A tryptophan on one of the target's helices is the landmark of this site, lying beside hydrophobic strand residues and near a string of charged side chains. The target is a pyridoxamine 5'-phosphate oxidase family protein, or possibly one domain of it, from an unclassified Halobaculum.

Target sequence: MTHRTGDVDALVDNEMSETALEAALREHGTGVLSLANDGEAYAIPVSFGYDGERCYFVFIGYHEPSTKSTFAESTERATLTVYDVDGRDDWHSVNVRGRLTKLGEDDWTAAREAIGDNGWYPGLFRGADPRGRVDLWALEVEELTGYESA

Starting minibinder, 93 residues: SRYKEVIREILEKVKRYREEGDAENMEEVAKELLEFLEENKDELDEKQSNKIQLMALIAQAIVYAKDNGDDEKYIDQLFDFLIDEIEKFLEEQ

Here is the predicted structure of the unmutated complex.
Amino acid sequence: MTHRTGDVDALVDNEMSETALEAALREHGTGVLSLANDGEAYAIPVSFGYDGERCYFVFIGYHEPSTKSTFAESTERATLTVYDVDGRDDWHSVNVRGRLTKLGEDDWTAAREAIGDNGWYPGLFRGADPRGRVDLWALEVEELTGYESA
Amino acid sequence: SRYKEVIREILEKVKRYREEGDAENMEEVAKELLEFLEENKDELDEKQSNKIQLMALIAQAIVYAKDNGDDEKYIDQLFDFLIDEIEKFLEEQ
């Protein structure tokens, strides 16, 4: 019986190495943050910074509870998905899961540095209203997984 | 060069308004940043343009925070954020 190495491998996606996962997070500045409230999902495009341990987000500007802020406050664990698809055989997808926390006064400096280094800013927040508050949020990177094309 | 000098002048204005307690005049800063963005859109890449837009949004947020009577600690953090972003922009040029 002849068995060719690679025939099955060509049909399955490759798990990304830790080095590749880290590189993807440092290269990307945007993704989709998935939130949950009482069994309802809410997903938003975000700009983020990454410092090796946390992803950081800027939420601009709501005077009263918004859908975004309500869901963020209600979410115990969130998922940040970053991905790139250039074709059927040229793609990757990374999921970052962890606890989502609104940052207090003492944590703003680290967030500003991470956001400044690799985040894309408010082109994805068209319609942001600065009449509300600017809040900084962090996602603790508790689980980092990803897959890519061969 | 010329547009780097414009951004430096904006930075000095922000520092002056912060020191003088003239947070309501930060609307002028937001306007100047948006004008800079429009005047230089062909020379700025997307990341640079997004950073300028963020600076303008933070400047506007300072005005509204002052108008709303938000605490000075929060307003001070917004100034820190804005100044950091402007300084990083200048360093990357």

All structures here are computed, and the effect of each edit is inferred from those predictions without any measurement.

The binder's helix 4 lies against the target's Trp108, Val134 and Arg112, while its helix 3 meets the target loops carrying Trp120, Tyr121 and Pro130. Each trial is compared with the baseline, the best design up to that point.

## Trial 1: positions 53 and 78

After Q53R+L78S, the binder is predicted to hold the target more loosely than the baseline does. Leu78, on binder helix 4, packs against the target's Trp108 and Val134, whereas serine only grazes Trp108. On helix 3, Arg53 meets target Phe125 where glutamine met Pro122. A small polar residue in a hydrophobic patch is a plausible cost, though the edits are not separated.

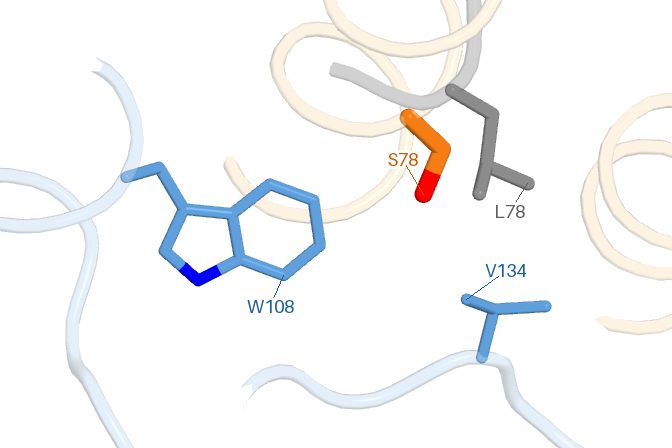
L78S beside target Trp108 and Val134, with the old side chain gray, the new one orange and target residues blue. Only one of the repeated predictions is pictured each time, with dashes for its possible hydrogen bonds; only those that persist from model to model count as bonds in the text.

## Trial 2: positions 74 and 85

If Y74E+E85L is engineered into the binder, the target is expected to find it a far looser partner. Tyr74, on binder helix 4, packs on target Trp108 and Arg133 and hydrogen-bonds to the backbone of Val134. Glutamate has neither its ring nor its hydrogen-bond donor. Binder Glu85 only brushes target Arg112 and Gly116, so the tyrosine seems the larger loss, but the variant yields no reliable structure of the complex.

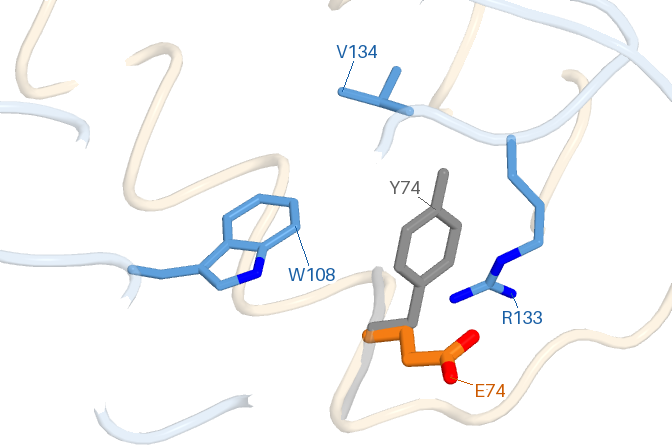
Y74E laid onto the earlier design's pose, with target Trp108, Arg133 and Val134.

## Trial 3: positions 46, 53 and 78

When introduced together, E46Q+Q53I+L78V severely impairs predicted binding. In the baseline, binder Glu46 rests on target Trp120, Gln53 on Pro122, and Leu78 on Trp108 and Val134. Valine is shorter than leucine and less comfortable in a helix, so it may fill that patch poorly. The variant cannot be placed with confidence, and the blame remains undivided.

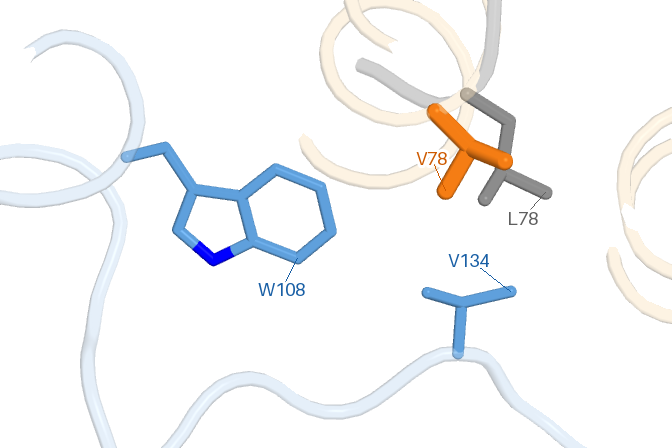
L78V with target Trp108 and Val134.

## Trial 4: positions 51, 54 and 92

After K51V+L54S+E92N, the modelled grip on the target is looser than the baseline's. Lys51, on binder helix 3, hydrogen-bonds to the backbone of target Gly116 and packs on Tyr121, while valine makes no lasting contact. Ser54 gains only a faint touch on target Phe125, Asn92 drops a faint one on Gly116, and binder Leu57 leaves target Ile60. The lysine's lost reach and donor group may explain the decline.

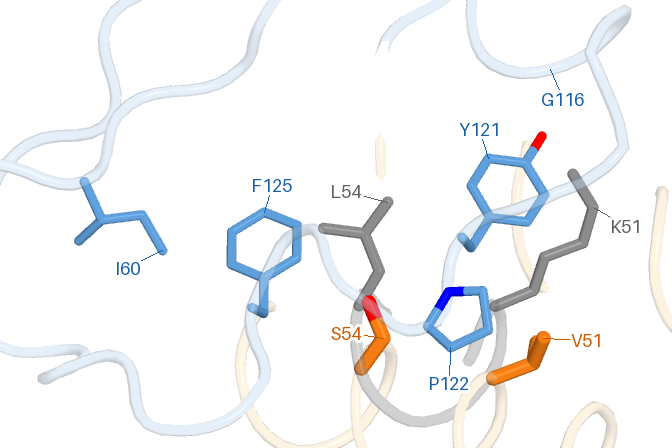
L54S and K51V with target Ile60, Gly116, Tyr121, Pro122 and Phe125.

## Trial 5: positions 50 and 88

With N50G+K88H engineered in, the target is predicted to find the binder a tighter partner. On binder helix 3, Gly50 only skims target Tyr121, on which asparagine packed, and Phe125. On helix 4, His88 packs against target Gly116, replacing lysine's hydrogen bonds to the backbone of Arg112 and Glu113. A flat ring may suit the surface left open by a glycine, although the contacts do not clearly explain the gain. Both edits enter the baseline.

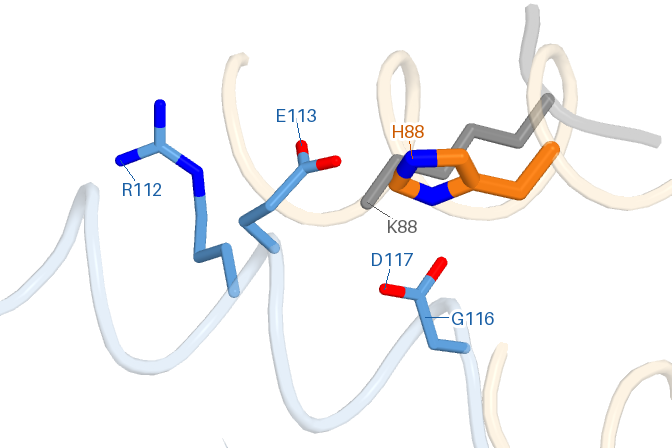
K88H with target Arg112, Glu113, Gly116 and Asp117.

## Trial 6: positions 50, 61 and 88

Introducing G50F+A61V+H88Q impairs predicted binding. Binder Phe50 packs on target Trp120, Tyr121 and Phe125, much more than glycine does. Val61, also on helix 3, adds target Val134 to alanine's contact with Pro130, and Gln88 keeps the contact with Gly116. More contact thus brings no benefit here, perhaps because bulk crowds helix 3 or because the histidine ring is missed.

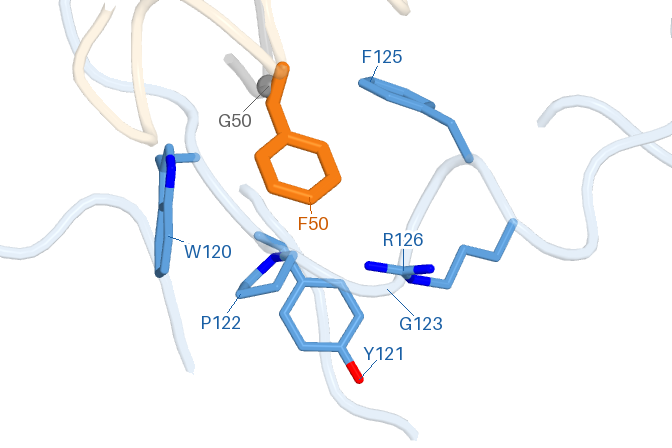
G50F with target Trp120, Tyr121, Pro122, Gly123, Phe125 and Arg126.

## Trial 7: positions 50 and 53

After G50S+Q53H, the binder is expected to hold on about as tightly as the baseline does. Binder Ser50 packs on target Tyr121 and hydrogen-bonds to its backbone, while His53 lies on Phe125, as glutamine does in this baseline. The new bond may merely repay the cost of taking a hydroxyl out of water. Neither edit is kept.

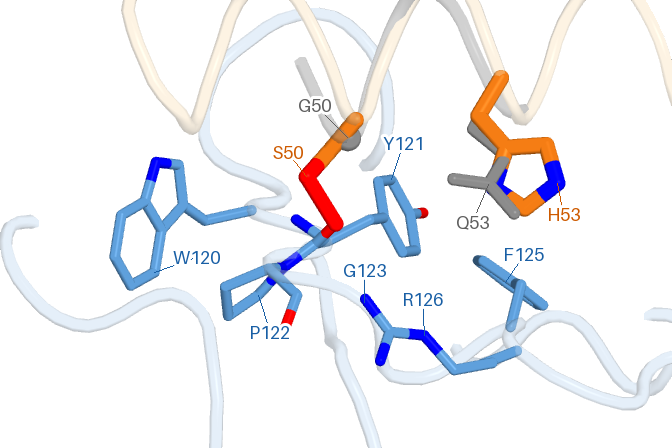
G50S and Q53H with target Trp120, Tyr121, Pro122, Gly123, Phe125 and Arg126.

## Trial 8: positions 78 and 88

If the binder carries L78A+H88N, the target is predicted to find it a looser partner. Ala78 loses target Val134 and scarcely reaches Trp108, and Asn88 only brushes Gly116. Both edits thin the packing of binder helix 4. New contacts from helix 3, with Ala61 on target Arg133 and Val134 and Tyr64 hydrogen-bonded to target His63, apparently do not compensate.

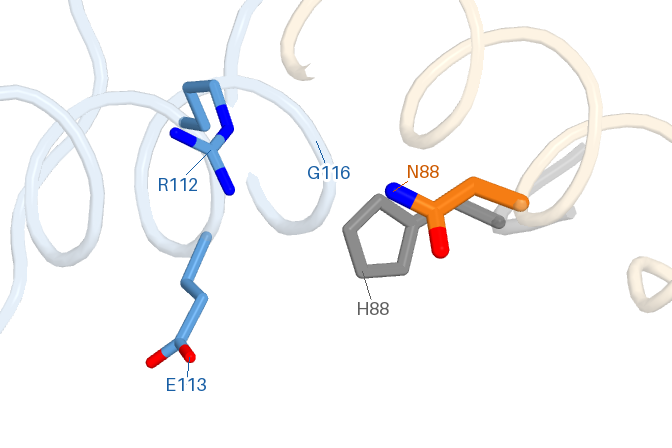
H88N with target Arg112, Glu113 and Gly116.

## Trial 9: positions 47 and 64

When introduced into the binder, K47T+Y64L greatly impairs predicted binding, and the binder shifts on the target. Lys47, on helix 3, lightly touches the target from Asp117 to Trp120, whereas threonine grazes Trp120 and Tyr121. Further along that helix, Leu64 keeps tyrosine's contact with target Arg131 but loses Pro130. Aromatic rings stack well on proline, so losing this one may help unseat the helix.

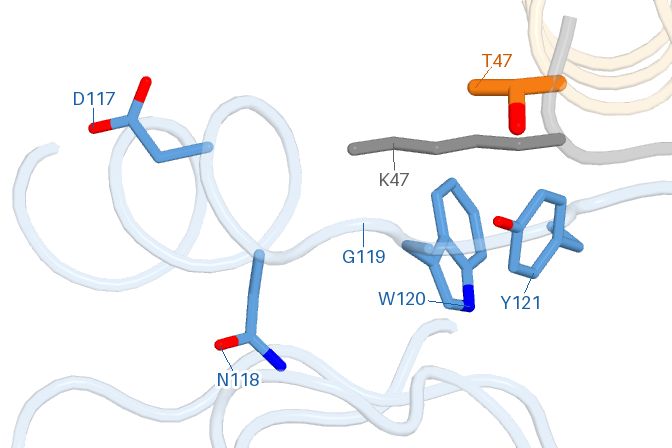
K47T with target Asp117, Asn118, Gly119, Trp120 and Tyr121.

## Trial 10: positions 47 and 53

After K47R+Q53A, the predicted hold is about as tight as the baseline's. Binder Arg47 firms up lysine's light contacts, hydrogen-bonding to the backbone of target Asp117 and packing on Asn118 and Gly119. Ala53 gives up most of glutamine's contact with target Phe125. The effects may cancel or may both be small, and the baseline stands.

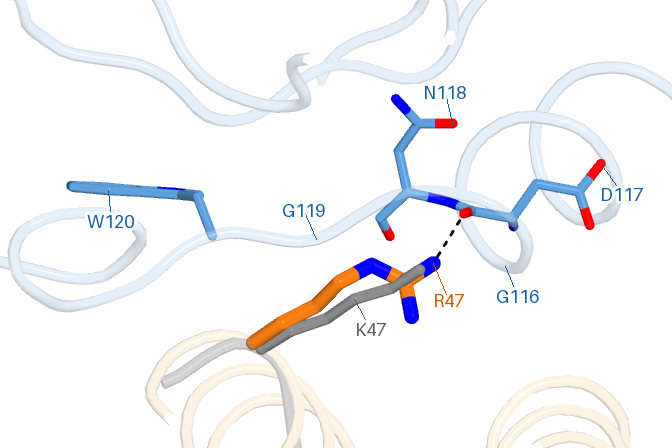
K47R with target Gly116, Asp117, Asn118, Gly119 and Trp120.

## Trial 11: positions 53 and 74

If Q53F+Y74W is engineered in, the target is expected to find a far looser partner, and no dependable pose emerges. Tryptophan keeps binder position 74 aromatic, but its wider ring and differently placed donor may not reproduce tyrosine's fit against target Trp108, Arg133 and the Val134 backbone. Phe53 also adds bulk where glutamine meets target Phe125, and could share responsibility.

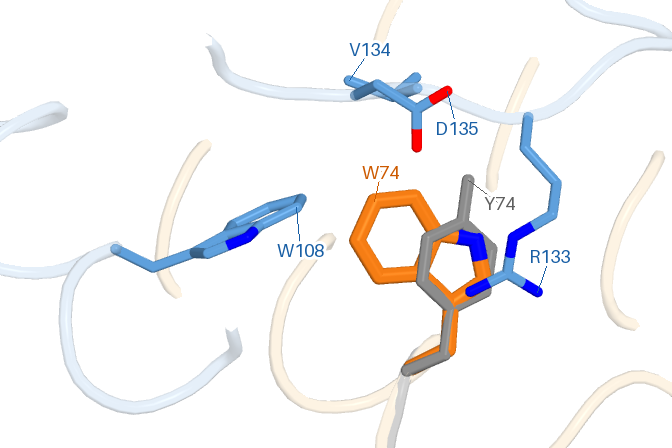
Y74W laid onto the earlier design's pose, with target Trp108, Arg133, Val134 and Asp135.

## Trial 12: positions 70, 78 and 81

Introducing D70L+L78V+F81P severely impairs computed binding and leaves the binder's placement uncertain. Leucine cannot form the salt bridge between binder loop residue Asp70 and target Arg133. Valine shortens the side chain facing target Trp108 and Val134. Proline removes the ring that packs on target Val58, Arg112 and Leu136, and probably distorts binder helix 4. Any of these could be costly.

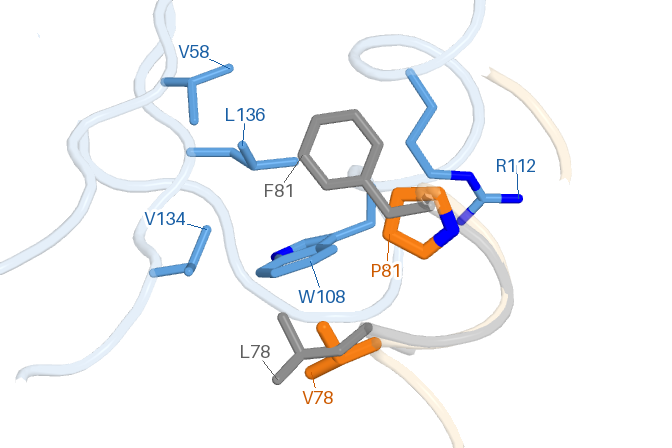
F81P and L78V laid onto the earlier design's pose, with target Val58, Trp108, Arg112, Val134 and Leu136.

## Trial 13: positions 64 and 85

After Y64F+E85L, the binder is predicted to hold the target more tightly than the baseline does. Binder Phe64 keeps the packing on target Pro130 and Arg131, suggesting that the hydroxyl is dispensable. Leu85 touches target Ile115 and Gly116 only lightly, but puts a nonpolar group where a charge bordered them. Binder Ile58 also gains contact with target Val134. Both edits are carried forward, and the presence of E85L here points to Y74E as the likelier liability in trial 2.

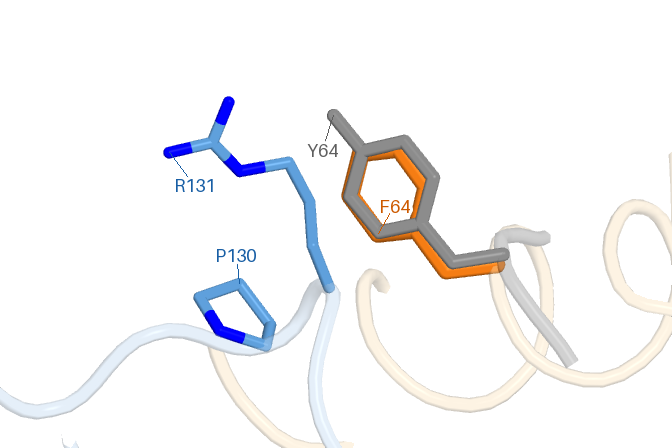
Y64F with target Pro130 and Arg131.

## Trial 14: positions 61 and 74

With A61V+Y74F engineered in, the target is predicted to find the binder a far looser partner, with no trustworthy pose. Phenylalanine lacks the hydroxyl through which binder Tyr74 presumably bonds to the backbone of target Val134. Valine enlarges binder Ala61, which just touches target Pro130 and Val134. Since A61V allowed a pose in trial 6, the hydroxyl is the stronger suspect, although that baseline was different.

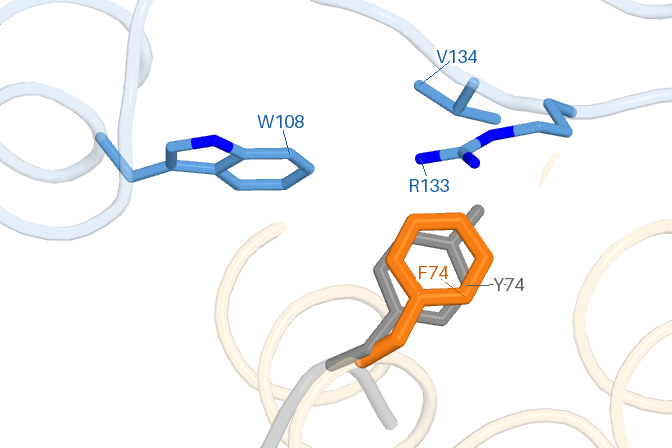
Y74F with target Trp108, Arg133 and Val134.

## Trial 15: positions 47 and 64

When introduced together, K47T+F64D impairs predicted binding. Binder Lys47 now packs on target Trp120, but threonine only skims it and Gly119. Binder Asp64 packs on target Arg131 and hydrogen-bonds to its backbone, yet loses Pro130. As in trial 9, shortening position 47 coincides with removing the ring at 64, so their costs cannot be separated.

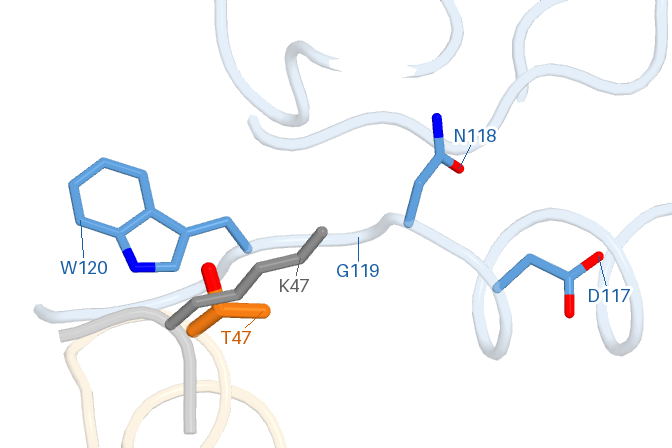
K47T with target Asp117, Asn118, Gly119 and Trp120.

## Trial 16: positions 57, 84 and 92

After L57V+D84T+E92Q, the modelled hold is tighter than the baseline's. Near the end of binder helix 4, Gln92 replaces a negative charge close to target Asp117 with a hydrogen bond to that residue's backbone. Thr84 trades a salt bridge with target Arg112 for packing on Arg112 and Glu113. On helix 3, Val57 keeps target Pro130 but releases Ile60, while Phe64 moves from Pro130 to Gly132. Less repulsion near the target's acidic residues may underlie the gain, and all three edits are kept.

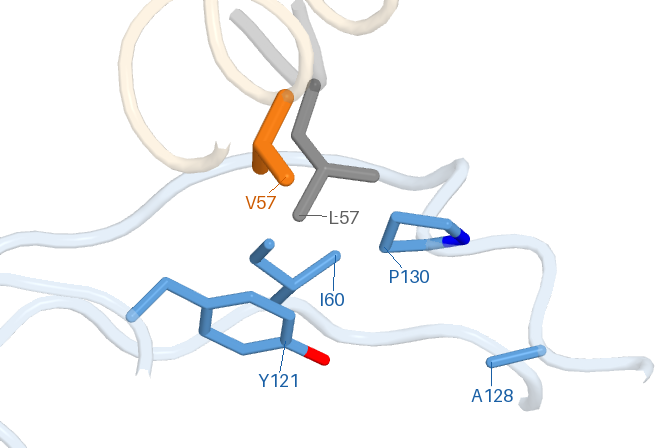
L57V with target Ile60, Tyr121, Ala128 and Pro130.

## What the target wants

The best design is that of trial 16, carrying N50G+L57V+Y64F+D84T+E85L+K88H+E92Q. Its interface is modelled with confidence, and its predicted binding is far better than the starting binder's.

Final sequence: SRYKEVIREILEKVKRYREEGDAENMEEVAKELLEFLEENKDELDEKQSGKIQLMAVIAQAIVFAKDNGDDEKYIDQLFDFLITLIEHFLEQQ

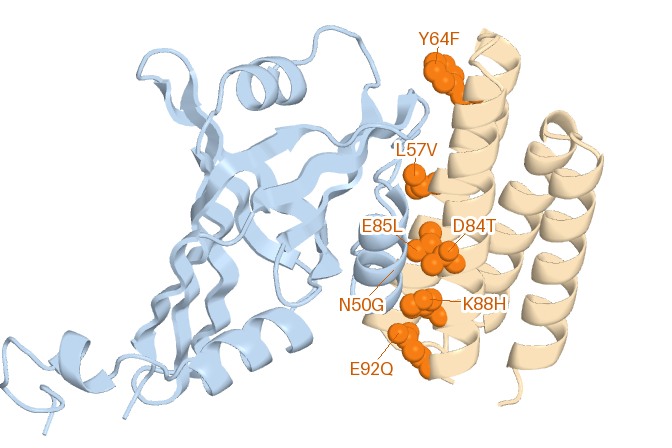
The final complex, with the target pale blue, the binder pale orange and side chains that differ from the start as orange spheres.

Because the edits always come in groups, each preference is an inference. The predictions favor a core on binder helix 4: tyrosine at 74 to bond with the target's Val134 backbone, leucine at 78 against Trp108 and Val134, and phenylalanine at 81 against Val58, Arg112, Ile115 and Leu136. Binder Asp70 supports it by pairing with target Arg133. Along the target helix from Arg112 to Asp117, they favor binder Thr84, Leu85 and Gln92 over acidic residues, with His88 packing on Gly116 and hydrogen-bonding to Glu113 and Asp117.

On binder helix 3, the predictions favor long basic side chains at 47 and 51, a small residue at 50 beside target Tyr121, a compact hydrophobic one at 57 on Pro130, and an aromatic ring at 64 against Arg131. Position 53 appears to tolerate histidine or alanine. The changes to avoid are replacing Tyr74, even with another aromatic residue, shrinking Leu78, putting proline in helix 4, and adding bulk at 50 and 61.